# Mutating a minibinder against a Kribbella cupin domain-containing protein

The target was a cupin domain-containing protein from Kribbella.

Target sequence: MTNEPIDLRAVLATFDDLWNPRIAARINDYDIRVTHVKGSYIWHVHDSTDELFLTLDGDFNIAVRDPDERVISLPAGSLFVVPKGIYHRPFSDGGAQILVMDPANTPTTGDTHDPLPDHIQTHTGIEL

Starting minibinder sequence: SREEREEEERVARELERLAREIVELKDRGDEEGAARVQAEYQRILEEHNVNALVYLRDGELRVLARKRRR

Predicted structure:
């Protein structure tokens, strides 16, 4: 890893696939991941870890079940921490660029999740 | 190895040029042009089996390229 500022906009400019976060930086035992999103992700949960979402650009939302379903609107520049054990489904009708912070090796699809559609594969972040 | 490091450096300079071009094209609203250069960027990553990190040094975009392991 370099000890220089990371240009997240430039990183995100180098790829266009959706829901496939790249690991832009690491801090302690956490990954800072960035990705393009559009449409709906799957319902999933992380049993033992909180998950931070920050909207860098665009229209981003998180549906949560806590215990009833509600939608968290996350405009650009805002962040939300999904507590461990809370089922959630990120989505963006118009498209967005987001930052996600998780412990290293956290699966993108969580510990429990809906059946994976063909375009979503489980991984622990794509190294840059 | 020295040969591997030299390849990484050559690839990094090319990716750096492409990354700057992608950002410039996007800034001008030329999304089709940006997509073509982005595809070339991604092709080079695969051809050379490297990961690439885009960072800032003295206000300029730079790229660090490293051979993928495992």
């Amino acid at each position: 890893m370099t000890n220089e500022p990371i240009d997240l906009r430039a990183v995100l400019a180098t790829f266009d696939d959706l829901w496939n976060p790249r690991i832009a930086a690491r801090i302690n035992d956490y990954d800072i991941r960035v990705t393009h999103v559009k449409g709906s992700y799957i319902w999933h949960v992380h049993d033992s870890t909180d998950e931070l979402f920050l909207t860098l650009d665009g229209d981003f939302n998180i549906a949560v079940r806590d215990p009833d379903e509600r939608v968290i609107s996350l405009p650009a520049g805002s962040l939300f921490v999904v507590p461990k054990g809370i089922y959630h489904r990120p989505f963006s009708d118009g498209g967005a660029q987001i930052l996600v912070m998780d412990p290293a090796n956290t699966p993108t699809t969580g510990d429990t999740h809906d059946p994976l559609p063909d375009h979503i594969q489980t991984h622990t972040g794509i190294e840059l | 190895s020295r040969e591997e490091r030299e390849e990484e450096e050559r690839v990094a300079r090319e990716l750096e040029r492409l990354a700057r071009e992608i950002v410039e094209l996007k800034d001008r609203g030329d999304e089709e042009g940006a997509a073509r250069v982005q595809a070339e960027y991604q092709r080079i990553l695969e051809e050379h089996n490297v990961n690439a990190l885009v960072y800032l040094r003295d206000g300029e975009l730079r790229v660090l390229a490293r051979k993928r392991r495992r």

Every structure and binding outcome described here was predicted by computation, and none was measured.

1. D27A+N51D was predicted to weaken binding greatly relative to the starting sequence, which remained the working design. Binder Asp27, in the first helix, had formed a salt bridge with target Arg9, while binder Asn51, in the first strand, had rested against target Glu127 and Leu128. The mutant could not be placed reliably on the target. Alanine could not keep the salt bridge, and the new aspartate may have repelled Glu127, so either mutation could have been responsible.

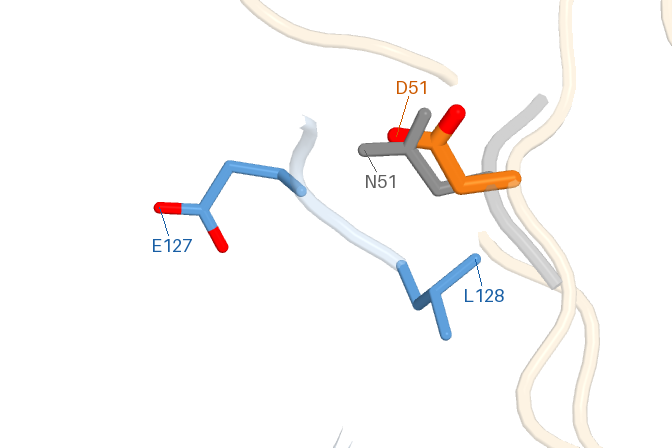
Binder mutation N51D is shown beside target Glu127 and Leu128, with the old side chain gray, the new one orange and target residues blue. Dashes in these pictures mark polar contacts in a single prediction; only those that persist from model to model count as bonds in the text.

2. N51K+L56F gave a poorer predicted binder and was discarded. In the first strand, binder Leu56 had made a backbone hydrogen bond with target Pro5 and lain against target Asp7. Lysine at position 51 might have complemented target Glu127, but no dependable binding arrangement emerged to show this. The bulky, nonpolar phenylalanine was possibly a poor neighbor for the charged Asp7.

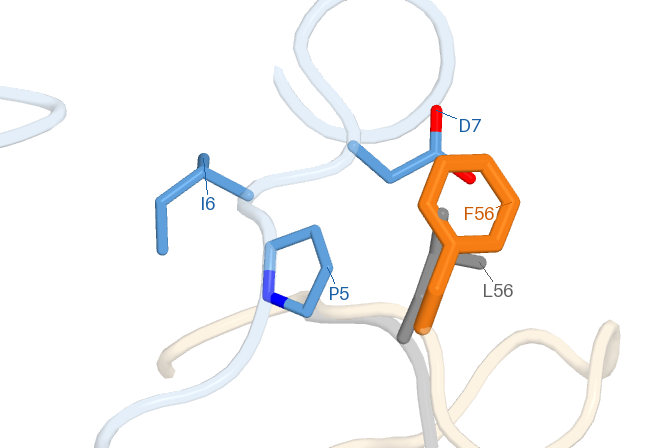
Binder mutation L56F is shown with target Pro5, Ile6 and Asp7.

3. With A19V+Q38H, computed binding went down sharply. Binder Gln38, in the second helix, had hydrogen-bonded to the backbone of target Ala13 and Phe15 and fitted against Thr14, Phe15 and Asp16. Binder Ala19, in the first helix, had only grazed target Thr14. The new contacts were uncertain, but a rigid histidine ring may have failed to reproduce the amide's hydrogen bonds, or valine may have crowded the site. Neither mutation was kept.

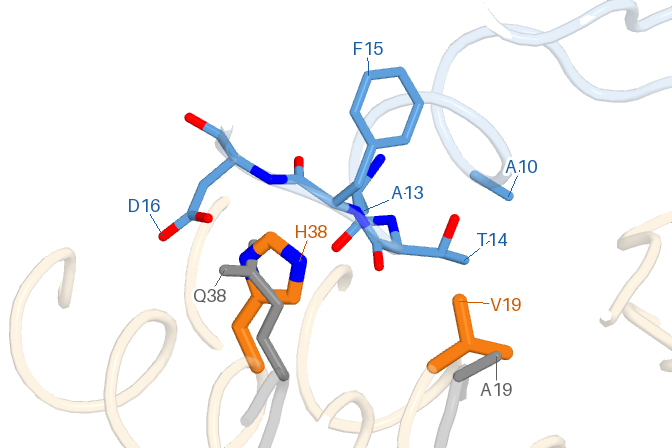
Binder mutations A19V+Q38H appear with target Ala10, Ala13, Thr14, Phe15 and Asp16.

4. The Q42M+L53Q mutant was less likely to bind, by the model, and was set aside. Binder Gln42, in the second helix, had hydrogen-bonded to the backbone of target Thr14, a role methionine could not fill. Binder Leu53, in the first strand, had nestled against target Thr2, Ile6 and Leu128, a largely nonpolar patch. Both replacements therefore seemed mismatched in polarity, although there was no trustworthy model of the complex to confirm it.

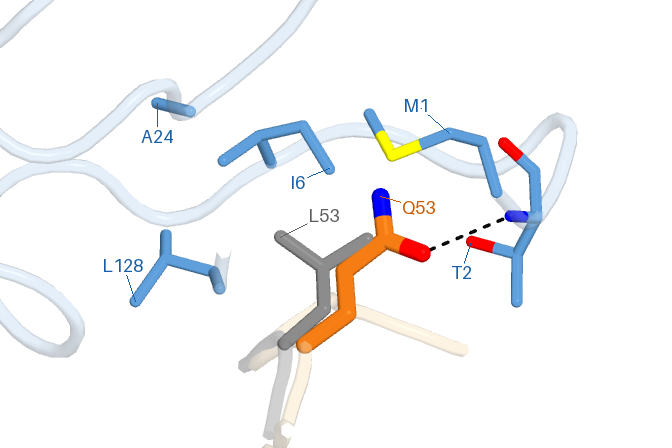
Binder mutation L53Q is drawn among target Met1, Thr2, Ile6, Ala24 and Leu128.

5. Y41P+Y55A decreased predicted affinity steeply, leaving the working design unchanged. Binder Tyr41, in the second helix, had contacted target Thr14, and binder Tyr55, in the first strand, had covered target Thr2, Glu4 and Ile6. The mutant lacked both rings and had no well-defined position on the target. Proline, which cannot donate a backbone hydrogen bond, may also have distorted the helix.

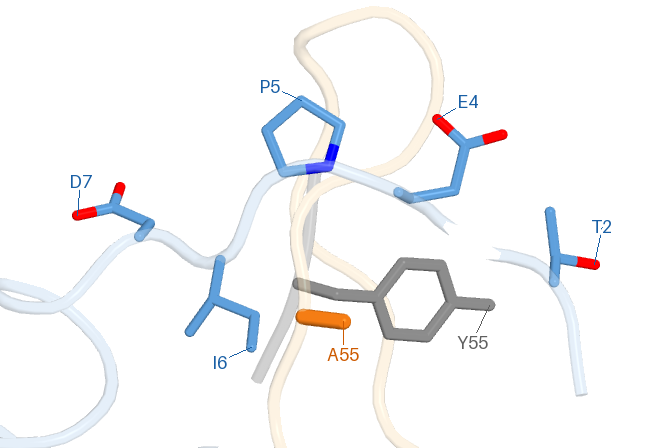
Binder mutation Y55A is shown near target Thr2, Glu4 and Ile6.

6. Y41K+Y55W produced a much poorer predicted binder, which was dropped. Lysine put a flexible, charged chain where a ring had met target Thr14, and tryptophan may have been too large for the space by target Thr2, Glu4 and Ile6. Both explanations were inferred from the old contacts, because the new ones could not be established.

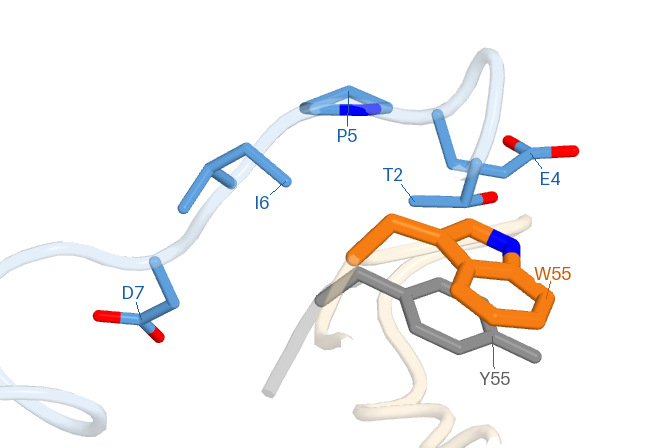
Binder mutation Y55W is overlaid on the earlier design's pose, near target Thr2, Glu4 and Ile6.

7. V23R+Q42R was predicted to weaken binding severely and was not retained. Binder Val23, in the first helix, had made a compact nonpolar contact with target Ala10, where a long, charged arginine probably fitted badly. The other arginine may have disrupted the hydrogen bond from binder position 42 to the backbone of target Thr14. How the mutant would sit on the target was unresolved.

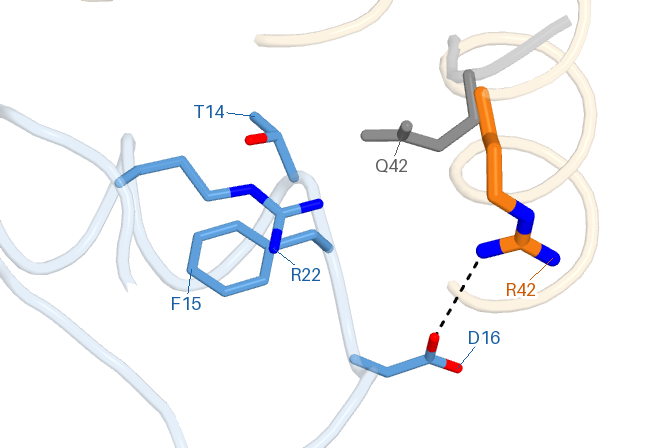
Binder mutation Q42R appears with target Thr14, Phe15, Asp16 and Arg22.

8. For A19I+L56Y, computed binding went far down, and the working design stood. As in mutant 3, a branched side chain replaced the small binder Ala19 near target Thr14. As in mutant 2, an aromatic ring replaced binder Leu56 beside target Asp7. The repetition suggested that these shapes were unwelcome, but neither was tested alone, and the modelled complex was too uncertain to reveal a clash.

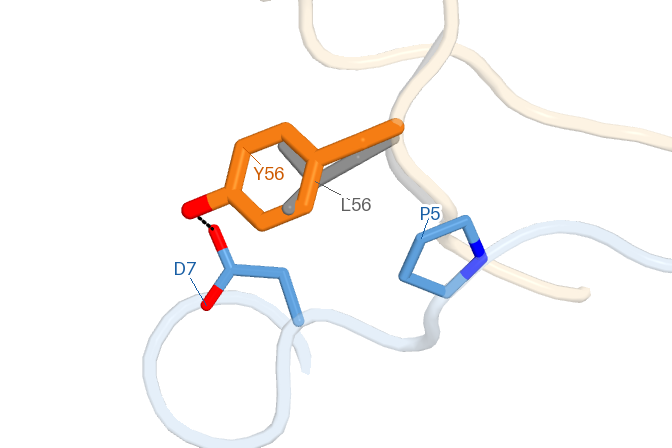
Binder mutation L56Y is shown beside target Pro5 and Asp7.

9. I22M+A52P left the binder much less likely to bind, by the model, and was rejected. Binder Ile22, in the first helix, had leaned on target Ala13, whereas binder Ala52 had only brushed target Leu128. No reliable placement was found. Proline may have deformed the first strand, which paired with the target backbone a little farther along, and flexible methionine may have fitted Ala13 less snugly.

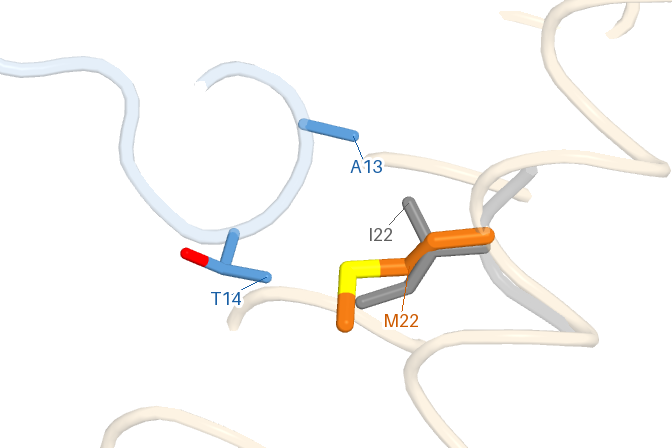
Binder mutation I22M is drawn with target Ala13 and Thr14.

10. With L53A+Y55L, predicted affinity decreased, so neither mutation was carried forward. Binder Ala53 lost the leucine's contacts with target Ile6 and Leu128 and scarcely reached Thr2. Binder Leu55 still met target Thr2 and Glu4 but also lost Ile6. Elsewhere, binder Ala52 gained a backbone hydrogen bond with target Leu128, and binder Leu61 lost contact with target Asp7. The new hydrogen bond apparently did not make up for the reduced nonpolar packing.

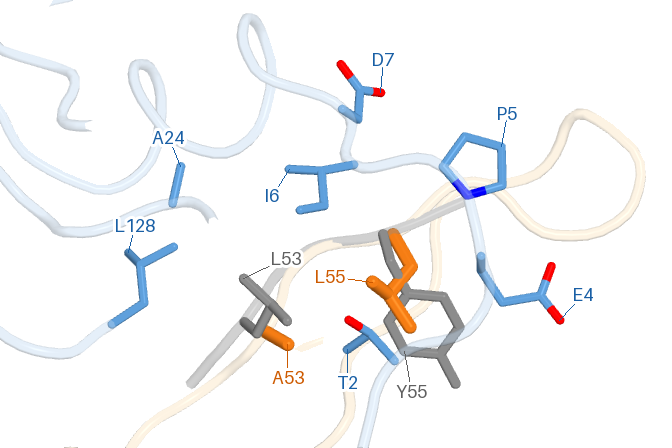
Binder mutations L53A+Y55L are shown with target residues including Thr2, Glu4, Ile6 and Leu128.

11. The D27F+R57Q mutant was a poorer predicted binder and was not adopted. Binder Asp27 had paired with target Arg9, and binder Arg57, in the first strand, had formed a salt bridge with target Glu4. Both replacements were neutral. Although the mutant's contacts were unclear, the loss of complementary charges was a plausible cause.

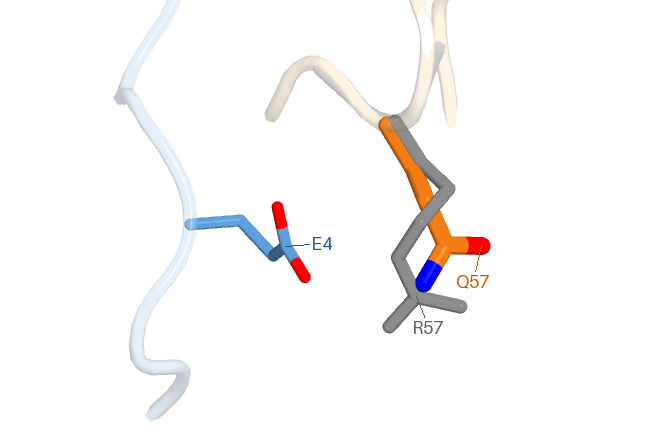
Binder mutation R57Q appears beside target Glu4.

12. L56Q+L61R was predicted to strengthen binding greatly, and this mutant became the working design. Both binder leucines had lain against target Asp7 without offering its carboxylate a polar partner. Gln56 kept that contact and the backbone hydrogen bond with target Pro5, and added a hydrogen bond to Asp7. Arg61, in the binder's second strand, formed a salt bridge with Asp7, although it lost the leucine's contact with target Ala10 and approached the like charge of target Arg9. Satisfying Asp7 probably outweighed these costs, but the share of each mutation was unknown.

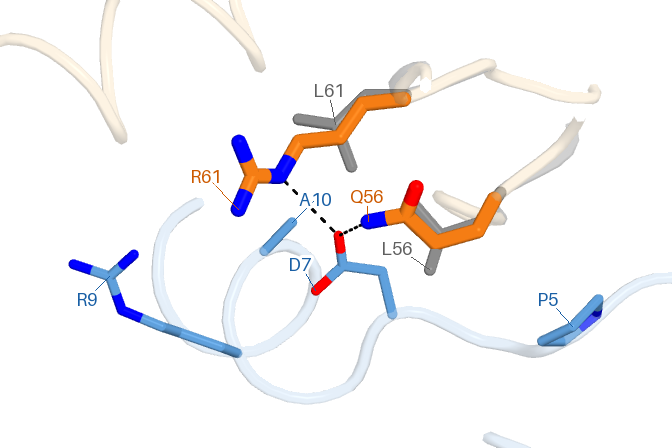
Binder mutations L56Q+L61R are shown with target Pro5, Asp7, Arg9 and Ala10.

13. V23A+N51Y sent computed binding down sharply from the new working design and was discarded. Binder Val23 had touched target Ala10, and binder Asn51 had touched target Leu128. The mutant had no convincing fit to inspect, but alanine may have left a gap, or tyrosine may have crowded the end of the target chain. Mutants with larger and smaller residues at position 23 had now both fared badly.

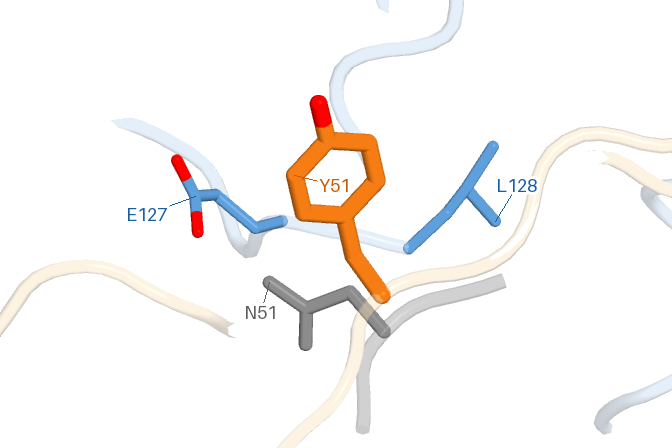
Binder mutation N51Y is drawn beside target Glu127 and Leu128.

14. I22T+Y55F caused a large decrease in predicted affinity and was not kept. The contacts did not explain this result. Binder Thr22 still met target Ala13, and binder Phe55 retained target Thr2 and Glu4 while also reaching Ile6, which Tyr55 did not contact in the working design. The nonpolar bulk of isoleucine or the hydroxyl of tyrosine may have mattered in a less visible way.

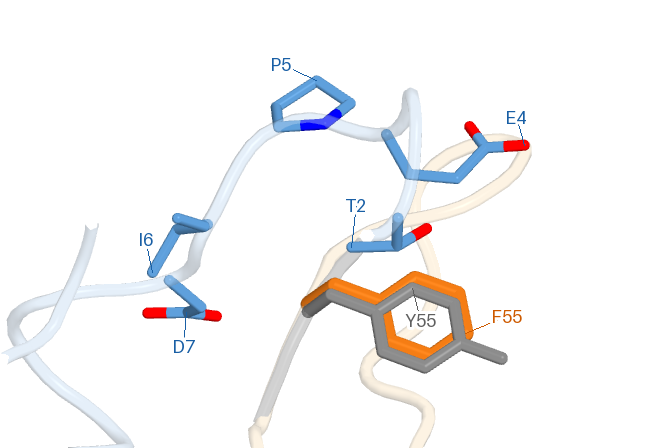
Binder mutation Y55F appears near target Thr2, Glu4 and Ile6.

15. K26L+L64F left computed binding essentially unchanged, and the working design was retained. Binder Lys26, in the first helix, had rested on target Ala13, which leucine only skimmed. In the binder's second strand, Phe64 contacted target Met1 as Leu64 had. Both positions may have been tolerant, or opposing effects may have cancelled.

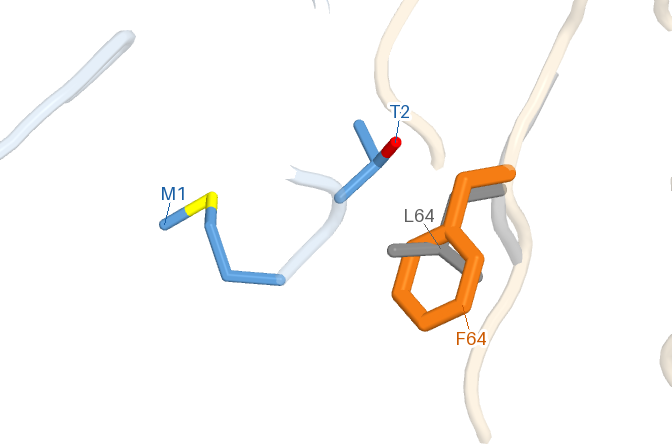
Binder mutation L64F is shown with target Met1 and Thr2.

16. With Y41F+Q56R, predicted affinity increased, and both mutations entered the working design. Binder Phe41 kept the ring's contact with target Thr14, suggesting that the hydroxyl was dispensable. Binder Arg56 preserved the backbone hydrogen bond with target Pro5 and replaced the glutamine's hydrogen bond to target Asp7 with a salt bridge. This charge pairing was a plausible source of the gain, although its effect was not separated from that of Y41F.

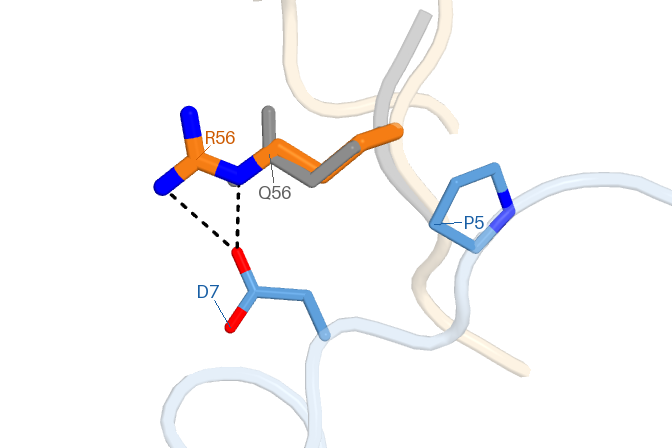
Binder mutation Q56R is drawn with target Pro5 and Asp7.

Mutant 16 was the best design overall and a far better predicted binder than the starting sequence. It carried Y41F+L56R+L61R relative to the start, and its interface was modelled with confidence.

Final minibinder sequence: SREEREEEERVARELERLAREIVELKDRGDEEGAARVQAEFQRILEEHNVNALVYRRDGERRVLARKRRR

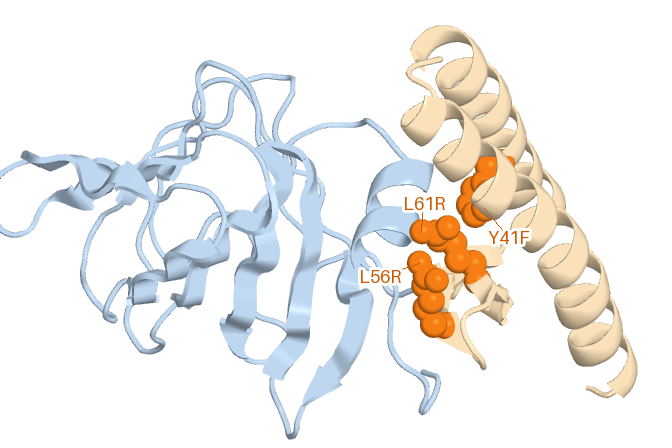
The whole final complex is shown with the target pale blue, the binder pale orange and the side chains of Y41F+L56R+L61R as orange spheres.

The predictions favored a binder strand that paired with the target backbone, through binder Val54 to target Asp7 and binder position 56 to target Pro5. Around it they favored complementary charges. Both improvements involved polar or positive partners for target Asp7, ending with arginines at binder positions 56 and 61, while binder Arg57 paired with target Glu4 and binder Asp27 with target Arg9. Binder Leu53 and Tyr55 supplied the bulk to cover target Ile6, and the small, neutral binder Asn51 hydrogen-bonded to the backbone of target Glu127.

Along the target's helix, the favored design placed the aliphatic binder residues Ile22 and Val23 against Ala13 and Ala10, and an aromatic ring at binder position 41 against Thr14. The amides of binder Gln38 and Gln42 bonded to the target backbone from Ala13 to Phe15. Since mutations always came in pairs, the cautions about single positions were tentative. The predictions disfavored prolines in the binder's interface helix or strand, removal of its salt bridges, branched residues at 19, aromatic rings at 56, small or polar residues at 53, and every tested replacement of Asn51 or Tyr55.